# An antibody Fv against a DUF1801 domain-containing protein: a walk across the interface

## The two sequences and the site

The target was a DUF1801 domain-containing protein from Thalassospira, and the sequence shown may be only one domain of it. The binder was an antibody Fv, a heavy and a light variable domain, written here with the prefixes H: and L:. Residues are numbered sequentially along each chain.

Target sequence: MEVRGWIFELAATDPAIGKITETLKWGEPAWLTPSRSGTTIRADWKSKTAGQIAIYVNCQTDLIDRVRSHFEGILQCEGNRAIILPLDRPLPEGPVKTVLGWALTYHHDKRKR

Starting design: VH: QVQLVQSGAEVKKPGASVKVSCKASGYNIDDYAISWVRQAPGQGLEWMGVITESGNKLYAQKLQGRVTMTTDTSTSTAYMELRSLRSDDTAVYYCARDDEQGMDVWGQGTTVTVSS VL: DIQMTQSPSSLSASVGDRVTITCRASEDIIYFLSWYQQKPGKAPKLLIYAVDYLQTGVPSRFSGSGSGTDFTLTISSLQPEDFATYYCQQDLYTSTFGQGTKLEIK

Structure prediction before any mutation:
Amino acid sequence: MEVRGWIFELAATDPAIGKITETLKWGEPAWLTPSRSGTTIRADWKSKTAGQIAIYVNCQTDLIDRVRSHFEGILQCEGNRAIILPLDRPLPEGPVKTVLGWALTYHHDKRKR
Amino acid sequence: QVQLVQSGAEVKKPGASVKVSCKASGYNIDDYAISWVRQAPGQGLEWMGVITESGNKLYAQKLQGRVTMTTDTSTSTAYMELRSLRSDDTAVYYCARDDEQGMDVWGQGTTVTVSS
Amino acid sequence: DIQMTQSPSSLSASVGDRVTITCRASEDIIYFLSWYQQKPGKAPKLLIYAVDYLQTGVPSRFSGSGSGTDFTLTISSLQPEDFATYYCQQDLYTSTFGQGTKLEIK
Repeated sequence: MEVRGWIFELAATDPAIGKITETLKWGEPAWLTPSRSGTTIRADWKSKTAGQIAIYVNCQTDLIDRVRSHFEGILQCEGNRAIILPLDRPLPEGPVKTVLGWALTYHHDKRKR
Repeated sequence: QVQLVQSGAEVKKPGASVKVSCKASGYNIDDYAISWVRQAPGQGLEWMGVITESGNKLYAQKLQGRVTMTTDTSTSTAYMELRSLRSDDTAVYYCARDDEQGMDVWGQGTTVTVSS
Repeated sequence: DIQMTQSPSSLSASVGDRVTITCRASEDIIYFLSWYQQKPGKAPKLLIYAVDYLQTGVPSRFSGSGSGTDFTLTISSLQPEDFATYYCQQDLYTSTFGQGTKLEIK
């Protein structure tokens, strides 16, 4: 819910992102950039019964490595594609929005170096 | 080396079941989905389904109820089981890792022959 | 399910030719379109993903284009090793392959 809102906020304030297409990828909520600015963001809400949600990014990007480097001790990561967000506390808006922004402009930023 | 190695060829009778294994190496199996694709002799590719990194499963409609896909993270192995086999299930069965954009690494294929 | 229709079903061409294969989706698949090459007795090989991104190790004579429902694979100068069957695949929700295009030596 909050994650979805932040994705749309980021797109509204950054023209490079453009339109967001919201869909179900493999039965899970996903956000795409038809402009091809970013990489797909997918969420696993079924982890709610375990008191958390997972945000997935493409595992062939360097995004999780960047999260570990910049948000050590703040954001929990699993493997090379998941960010784990506990639901028993407020989501850390600043760090999460930063990571979402990186994903939504991943290809755009790669072209600029 | 990123690699998917499948179990060997199988010959089955109609009504039986087959379980094909697909062992991953050179990457973390939890970072990718595994898709299963089959190809009958002389025919095109047919997507069978996918099992996601989180254990969610989505099967092709025509196989719903006859197929089960699983993973065992401790052995880095994916499995596809097809039940109630018919002669038209004769095919080469492939596993492939899938990053949501494409199946970039494929197993060598497992031939399953269903004959009376 | 989303149907994928490839055209042509087969074609003959000579080394050095420009070859174009098309793929049409029954509904808008955005950019969830990939192309595969398959040689007899071998597993398919991913050539192009997300319409026009070249997979690592694939020669630059392969290119993809298109959007929405209409997509094209182009081989700019056909080489002997390019004689194979080509498949498009959509994977927006579930996945479906086109029926394949067999490219033969003339």

No laboratory binding data stand behind this talk; the structures and the outcomes alike were computed.

The site on the target had target Trp26 near its middle, with positive charges around it: target Lys25, Arg36, Arg42 and Arg81. Polar residues, target Asn58 and Gln60, lay to one side. In the starting model the heavy chain covered target Trp26 with H:Ala33, H:Val50, H:Thr52 and H:Leu58, while H:Glu53 and H:Glu100 formed salt bridges with target Arg42 and Arg81. The light chain sat over target Arg36, where L:Asp52 made a salt bridge, and over target Lys25 and Leu32.

## The second CDR loops and H:Tyr32

The first design carried one change in CDR-L2, L:tyrosine 53 to phenylalanine. It was predicted to leave binding about the same, so the starting design remained the best design so far. L:Tyr53 had packed against target Arg36; L:Phe53 packed against target His107 instead. The tyrosine's hydroxyl had made no hydrogen bond to the target, which may be why losing it mattered little.

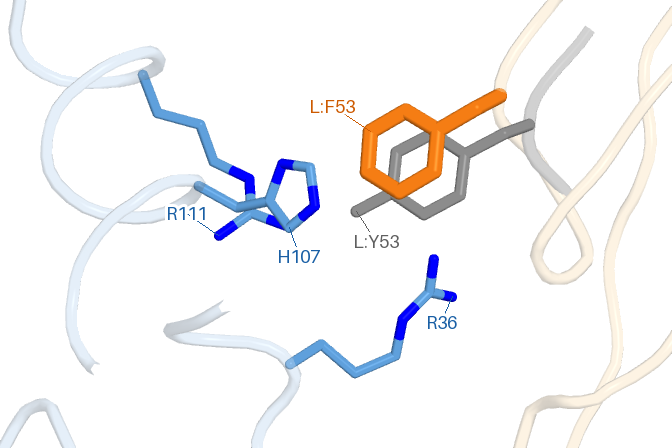
L:tyrosine 53 to phenylalanine, with the old side chain in gray, the new one in orange and target Arg36, His107 and Arg111 in blue. In every panel, a dashed line is a polar contact in that particular model; the description keeps to bonds found in a majority of the models.

Next came a change in CDR-H2, H:leucine 58 to valine. Again there was no clear predicted change in binding, and the change was not kept. Both side chains packed on target Trp26. Valine is smaller but still greasy, and that was probably enough here.

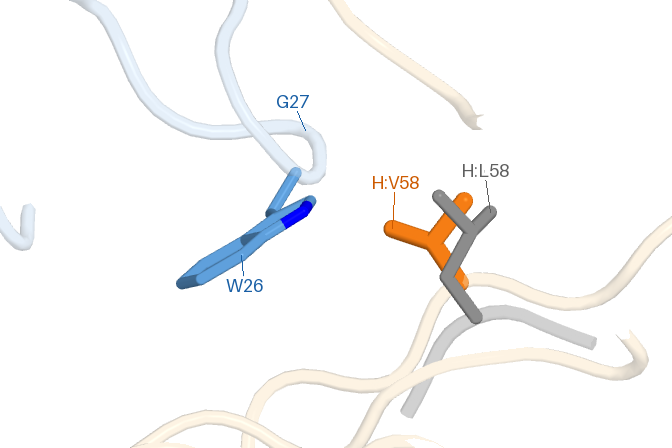
H:leucine 58 to valine, beside target Trp26 and Gly27.

Two changes then came together: H:tyrosine 32 to isoleucine in CDR-H1, and L:tyrosine 53 to methionine in CDR-L2. The pair was predicted to diminish binding and was set aside. H:Ile32 still packed on target Cys59, as H:Tyr32 had, but L:Met53 lost the packing on target Arg36 and held no steady contact. Both changes gave up an aromatic ring, a possible reason for the loss, though the design cannot say which one mattered.

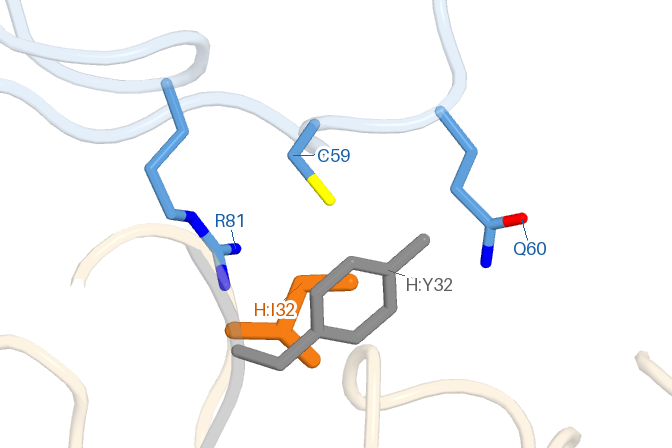
H:tyrosine 32 to isoleucine, near target Cys59, Gln60 and Arg81.

## CDR-H2 and the tip of CDR-L3

The following design made four changes: H:threonine 52 to alanine and H:glutamate 53 to aspartate in CDR-H2, with L:aspartate 91 to serine and L:tyrosine 93 to glutamate in CDR-L3. It was predicted to boost binding by a large margin, and all four were carried forward in the new best design so far.

H:Ala52 still packed on target Trp26. H:Asp53 kept the salt bridge with target Arg42 and gave up the one with target Arg81, to which its backbone now hydrogen-bonded. L:Ser91 lost a salt bridge with target Lys25 but kept its backbone hydrogen bond there. The fullest gain was at L:93, where tyrosine had made only slight contact. The side chain of L:Glu93 hydrogen-bonded to target Thr23 and to the backbone of target Leu24, and its backbone paired with that of target Trp26. Those new polar contacts may have helped, but the credit belongs to the group.

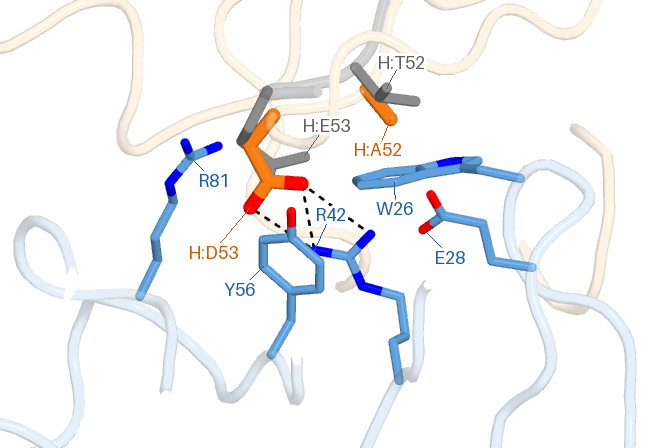
H:threonine 52 to alanine and H:glutamate 53 to aspartate, with target Trp26, Glu28, Arg42, Tyr56 and Arg81.

Position H:52 was then tried alone, H:alanine 52 to valine. This was predicted to diminish binding, and alanine stayed. Valine still packed on target Trp26, so that contact was not what went missing; nearby, H:Asp99 lost its side-chain hydrogen bond to target Asn58. Valine's extra bulk may have fitted less comfortably against the tryptophan.

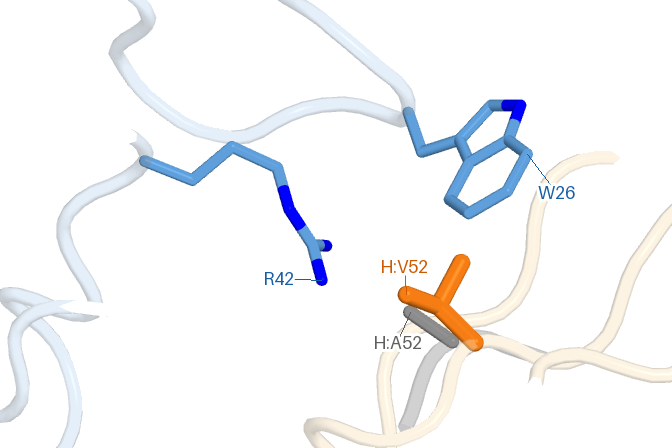
H:alanine 52 to valine, with target Trp26 and Arg42.

## CDR-H3 over Gln60, and H:58 again

In CDR-H3, two changes were made together: H:aspartate 99 to asparagine and H:glycine 102 to alanine. The design was predicted to boost binding, and both changes were kept. H:Asn99 held on to its backbone hydrogen bond to target Asn58 and its side-chain hydrogen bond to target Gln60, and added packing on Gln60. It dropped the side-chain bond to Asn58. H:Ala102, like the glycine before it, had no steady contact with the target. An uncharged amide may suit these uncharged polar neighbors, but the two changes were never separated.

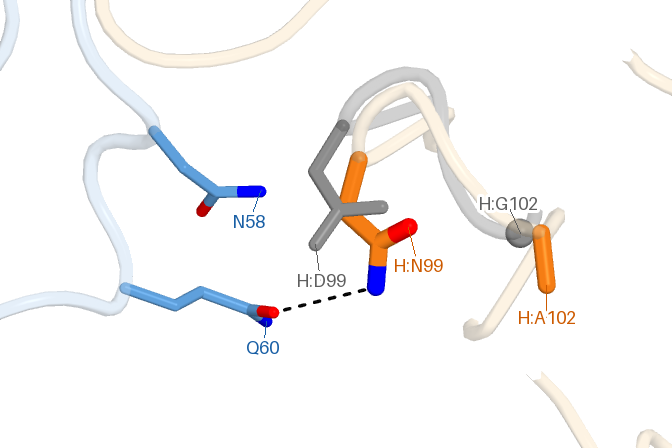
H:aspartate 99 to asparagine and H:glycine 102 to alanine, near target Asn58 and Gln60.

Back in CDR-H2, H:leucine 58 was changed to phenylalanine. Binding was predicted to be diminished, and leucine stayed. The new ring reached both target Trp26 and Gly27, where leucine had packed on Trp26 alone. Elsewhere, however, H:Asp31 lost its salt bridge with target Arg81 and its packing on target Asn80. The larger side chain may have shifted the heavy chain slightly, so that local contact was gained at a cost further away.

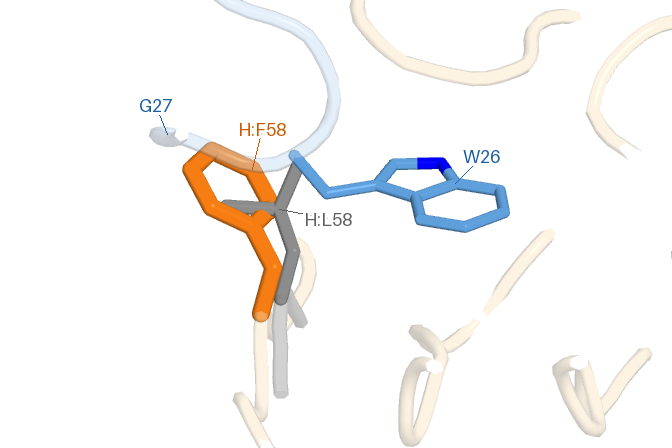
H:leucine 58 to phenylalanine, with target Trp26 and Gly27.

## The light chain over Arg36, Leu32 and Lys25

Another set of four spanned both chains: H:aspartate 30 to glutamate, H:aspartate 53 to threonine, L:tyrosine 53 to arginine and L:leucine 92 to proline. Together they were predicted to diminish binding strongly, and none was kept. H:Glu30 preserved the backbone hydrogen bond to target Arg81. H:Thr53 replaced the salt bridge with target Arg42 by an uncharged hydrogen bond. L:Arg53 touched target His107 but sat close to target Arg36, while L:Pro92 made only glancing contact, much as leucine had. Losing a negative charge by one arginine and adding a positive one by another would both be expected to hurt, though the shares are unknown.

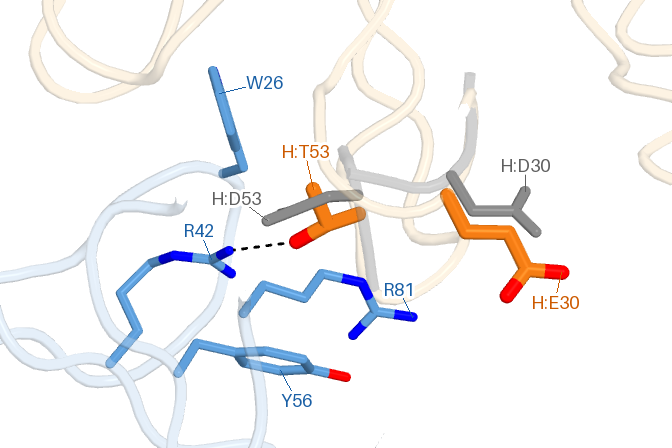
H:aspartate 30 to glutamate and H:aspartate 53 to threonine, with target Trp26, Arg42, Tyr56 and Arg81.

Two light-chain changes followed, L:tyrosine 31 to methionine in CDR-L1 and L:valine 51 to phenylalanine in CDR-L2. The pair was predicted to diminish binding, and the best design so far was unchanged. L:Tyr31 had packed on target Pro34 and Arg36; L:Met31 only grazed Arg36 and target Thr33. L:Phe51 did gain packing on Arg36, yet the design still fell short. An aromatic ring at L:31 may suit the arginine better than methionine's flexible chain.

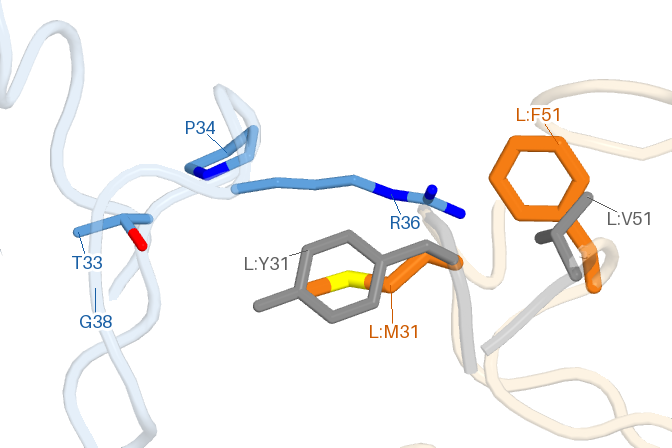
L:tyrosine 31 to methionine and L:valine 51 to phenylalanine, with target Thr33, Pro34, Arg36 and Gly38.

At the tip of CDR-L3, L:leucine 92 was changed to glutamate. This too was predicted to diminish binding, and leucine remained. On charge alone, a glutamate near target Lys25 might have looked promising, but it formed no salt bridge and made only light contact. Its neighbor L:Glu93 lost its hold on target Thr23. Two adjacent negative charges may have disturbed each other.

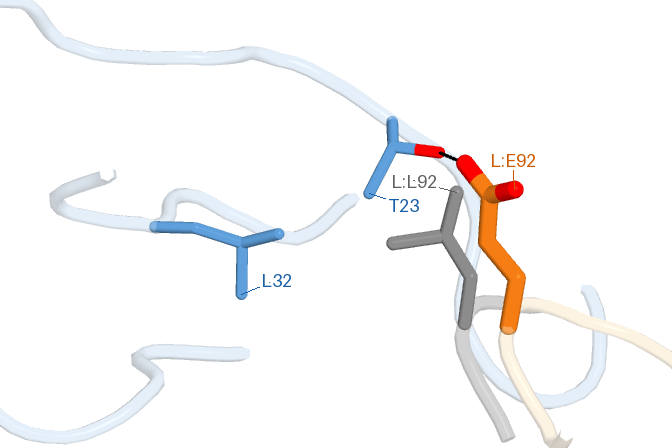
L:leucine 92 to glutamate, near target Thr23 and Leu32.

L:phenylalanine 32 to glycine, in CDR-L1, came next. It was predicted to diminish binding and was not kept. L:Phe32 had packed on target Leu32, whereas glycine, with no side chain, had no steady contact with the target. L:Tyr31 gained contacts with target Thr33, but these evidently did not make up for it. The loss of a greasy contact is the likeliest reason.

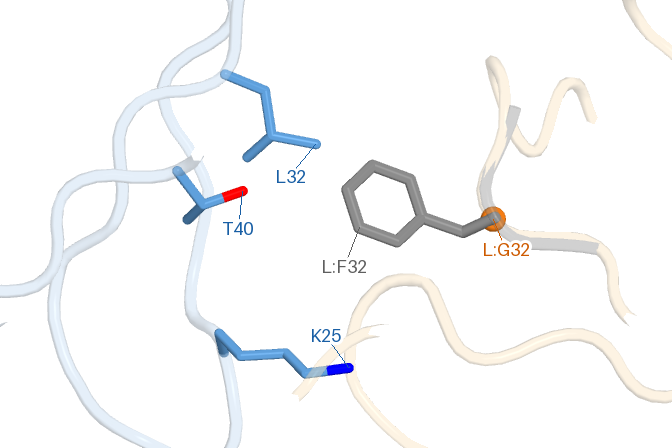
L:phenylalanine 32 to glycine, with target Lys25, Leu32 and Thr40.

Four changes then came at once: H:tyrosine 32 to leucine, H:alanine 33 to methionine, L:tyrosine 31 to phenylalanine and L:valine 51 to isoleucine. The design was predicted to diminish binding strongly, and the best design so far stood. Before the changes, H:Tyr32 packed on target Cys59 and Gln60 and hydrogen-bonded to Gln60, H:Ala33 lay on target Trp26, and L:Tyr31 covered target Pro34 and Arg36. Afterwards the model could not place the binder reliably, so there were no new contacts to interpret and no way to single out a change.

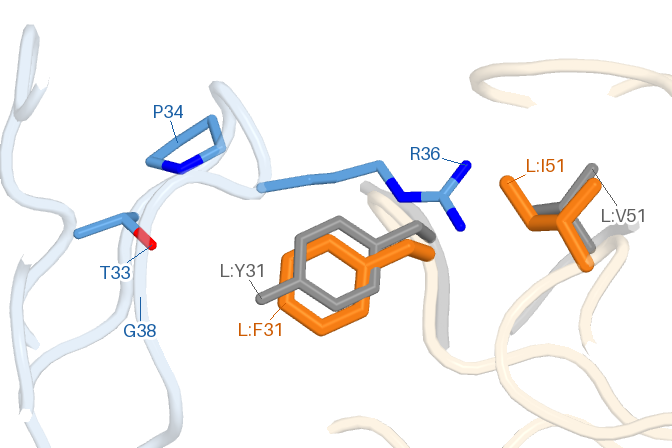
L:tyrosine 31 to phenylalanine and L:valine 51 to isoleucine, with target Thr33, Pro34, Arg36 and Gly38.

L:31 was next changed on its own, L:tyrosine 31 to arginine. Here the prediction was a strongly diminished binding, and tyrosine stayed. The arginine still packed on target Arg36, but it lost the contact with target Pro34 and brought a second positive charge up against the first. Repulsion between the two is a straightforward explanation.

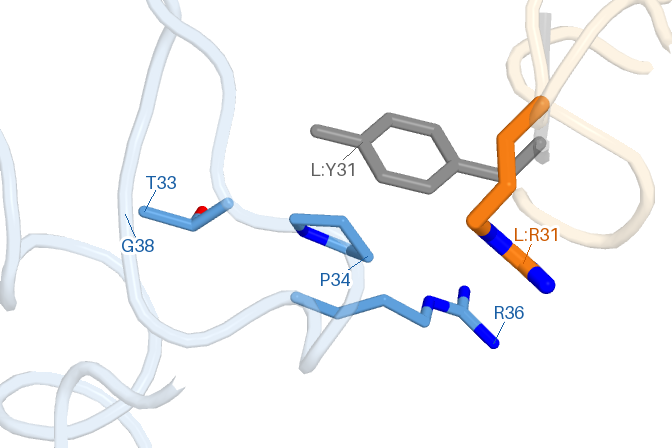
L:tyrosine 31 to arginine, with target Thr33, Pro34, Arg36 and Gly38.

## Polar contacts at Gln60, Thr23 and Glu28

In CDR-H3, H:aspartate 104 was changed to threonine. The design was predicted to diminish binding, and aspartate was retained. H:Asp104 had hydrogen-bonded to target Gln60; threonine made no steady contact, and H:Tyr32 lost its own hydrogen bond to the same glutamine. Threonine can hydrogen-bond too, but its shorter side chain may not have reached.

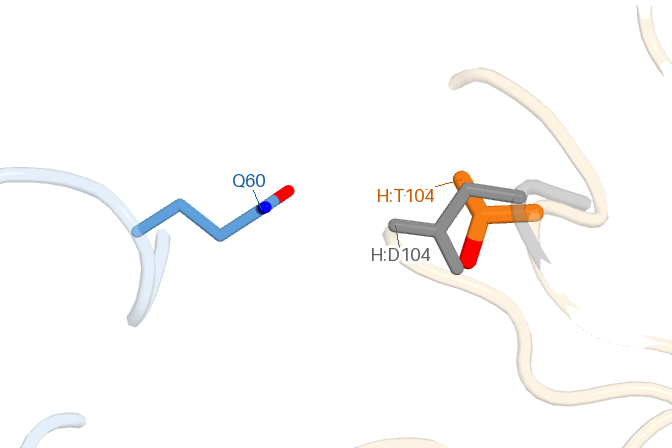
H:aspartate 104 to threonine, near target Gln60.

Another group of four was H:alanine 33 to glycine, L:isoleucine 30 to leucine, L:phenylalanine 32 to leucine and L:glutamate 93 to isoleucine. It was predicted to diminish binding, and nothing was carried forward. H:Gly33 made only faint contact with target Trp26. L:Leu30 kept target Thr21 but lost target Pro34, and L:Leu32 still packed on target Leu32. L:Ile93 lost every hydrogen bond that glutamate had made with target Thr23, Leu24 and Trp26. A greasy side chain cannot replace the polar ones, which may account for part of the loss.

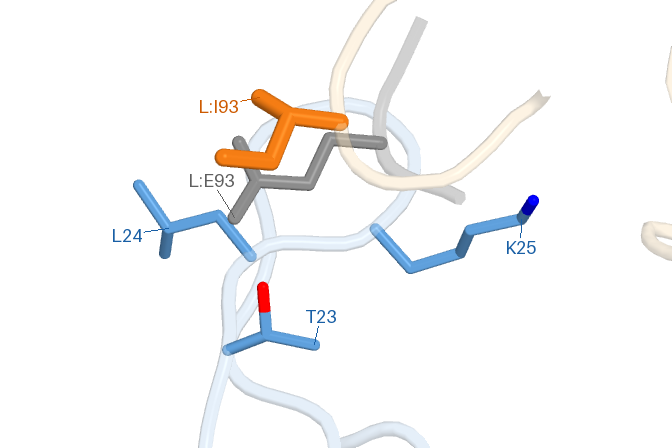
L:glutamate 93 to isoleucine, with target Thr23, Leu24 and Lys25.

H:serine 54 to valine, in CDR-H2, was a single change. It was predicted to diminish binding, so serine stayed. H:Ser54 had hydrogen-bonded to target Glu28 and packed on target Tyr56; valine did neither steadily. Its side chain has no group for hydrogen bonding, a likely reason for the drop. The neighboring H:Asp53 also lost its salt bridge with target Arg42.

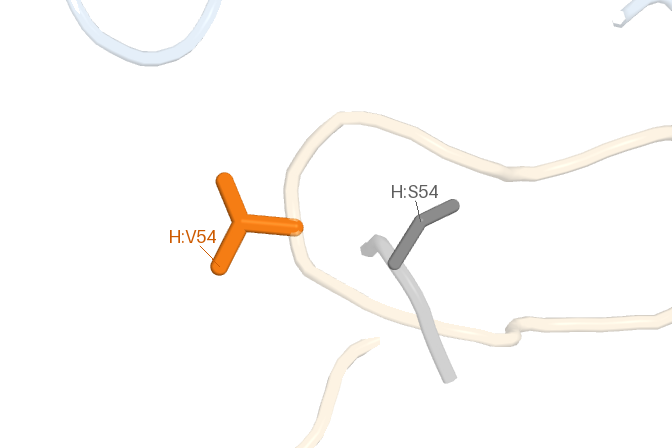
H:serine 54 to valine, with the old binder laid onto the new pose and no target residue close enough to be drawn.

Two further changes were paired, H:asparagine 56 to tyrosine in CDR-H2 and L:serine 91 to isoleucine in CDR-L3. They were predicted to diminish binding strongly, and neither was kept. H:Asn56 had hydrogen-bonded to the backbone of target Trp26 and to target Lys46, and packed on target Glu28. H:Tyr56 packed on Trp26 and target Gly27 instead. L:Ile91 kept the backbone hydrogen bond to target Lys25. The lost polar contacts at H:56 may have weighed most, but isoleucine's share was not tested.

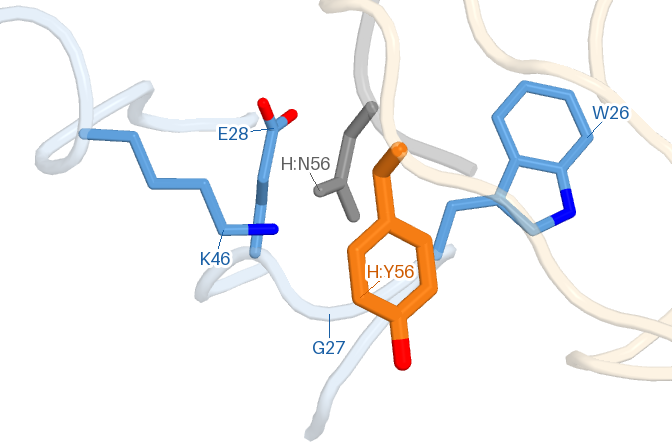
H:asparagine 56 to tyrosine, with target Trp26, Gly27, Glu28 and Lys46.

## The base of CDR-H1

The next design changed H:isoleucine 29 to phenylalanine. It was predicted to boost binding, and phenylalanine was carried forward. Neither side chain had a steady contact with the target. H:Glu100 exchanged packing on target Arg42 for packing on target Thr40, which hardly explains the gain. Phenylalanine may support the shape of the loop from behind, but the contacts cannot show that.

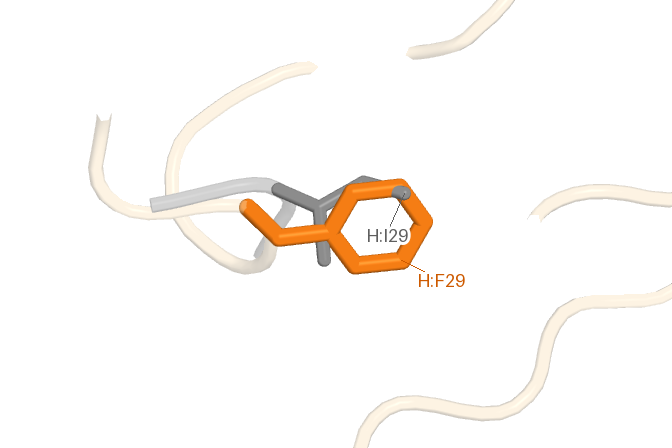
H:isoleucine 29 to phenylalanine, with no target residue close enough to be drawn.

That was the last design, and it ended as the overall best. It was predicted to bind far better than the starting design, and its interface was modelled with confidence. Seven changes separated it from the start: phenylalanine at H:29, alanine at H:52, aspartate at H:53, asparagine at H:99, alanine at H:102, serine at L:91 and glutamate at L:93.

Final design: VH: QVQLVQSGAEVKKPGASVKVSCKASGYNFDDYAISWVRQAPGQGLEWMGVIADSGNKLYAQKLQGRVTMTTDTSTSTAYMELRSLRSDDTAVYYCARDNEQAMDVWGQGTTVTVSS VL: DIQMTQSPSSLSASVGDRVTITCRASEDIIYFLSWYQQKPGKAPKLLIYAVDYLQTGVPSRFSGSGSGTDFTLTISSLQPEDFATYYCQQSLETSTFGQGTKLEIK

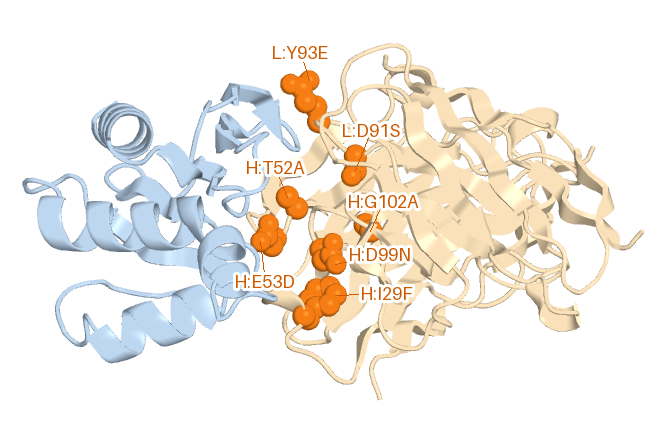
The whole final complex, with the target in pale blue, the binder in pale orange and the side chains that differ from the start as orange spheres.

## What this target wants from a binder

Over target Trp26, the predictions favor modest, greasy side chains: alanine at H:52 rather than valine, and leucine or valine at H:58 rather than phenylalanine. Around it, they favor small polar groups. Serine at H:54 did better than valine, and asparagine at H:56 looked better than tyrosine, though that second comparison included another change.

The target's arginines call for negative charge or an aromatic ring, and not for more positive charge. Aspartate at H:53 met target Arg42, while H:Glu100 and L:Asp52 formed salt bridges with target Arg42 and Arg36 and were never varied. Tyrosine is favored at L:31, where arginine was strongly disfavored. Negative charge is no cure-all, however: glutamate at L:92, near target Lys25, was predicted to hurt.

At target Gln60, the predictions favor aspartate at H:104 and a hydrogen-bonding side chain at H:99, where asparagine arrived alongside alanine at H:102. H:Tyr32 also reached this glutamine, and both designs that replaced it did worse, though always with other changes present. On the light chain, phenylalanine at L:32 is favored over glycine for covering target Leu32. Glutamate at L:93 looks valuable for its hydrogen bonds at target Thr23 and Leu24, but it was gained and lost only within groups.

Finally, H:29 is a reminder to look beyond the contact surface, since a residue that never steadily touched the target still shifted the prediction.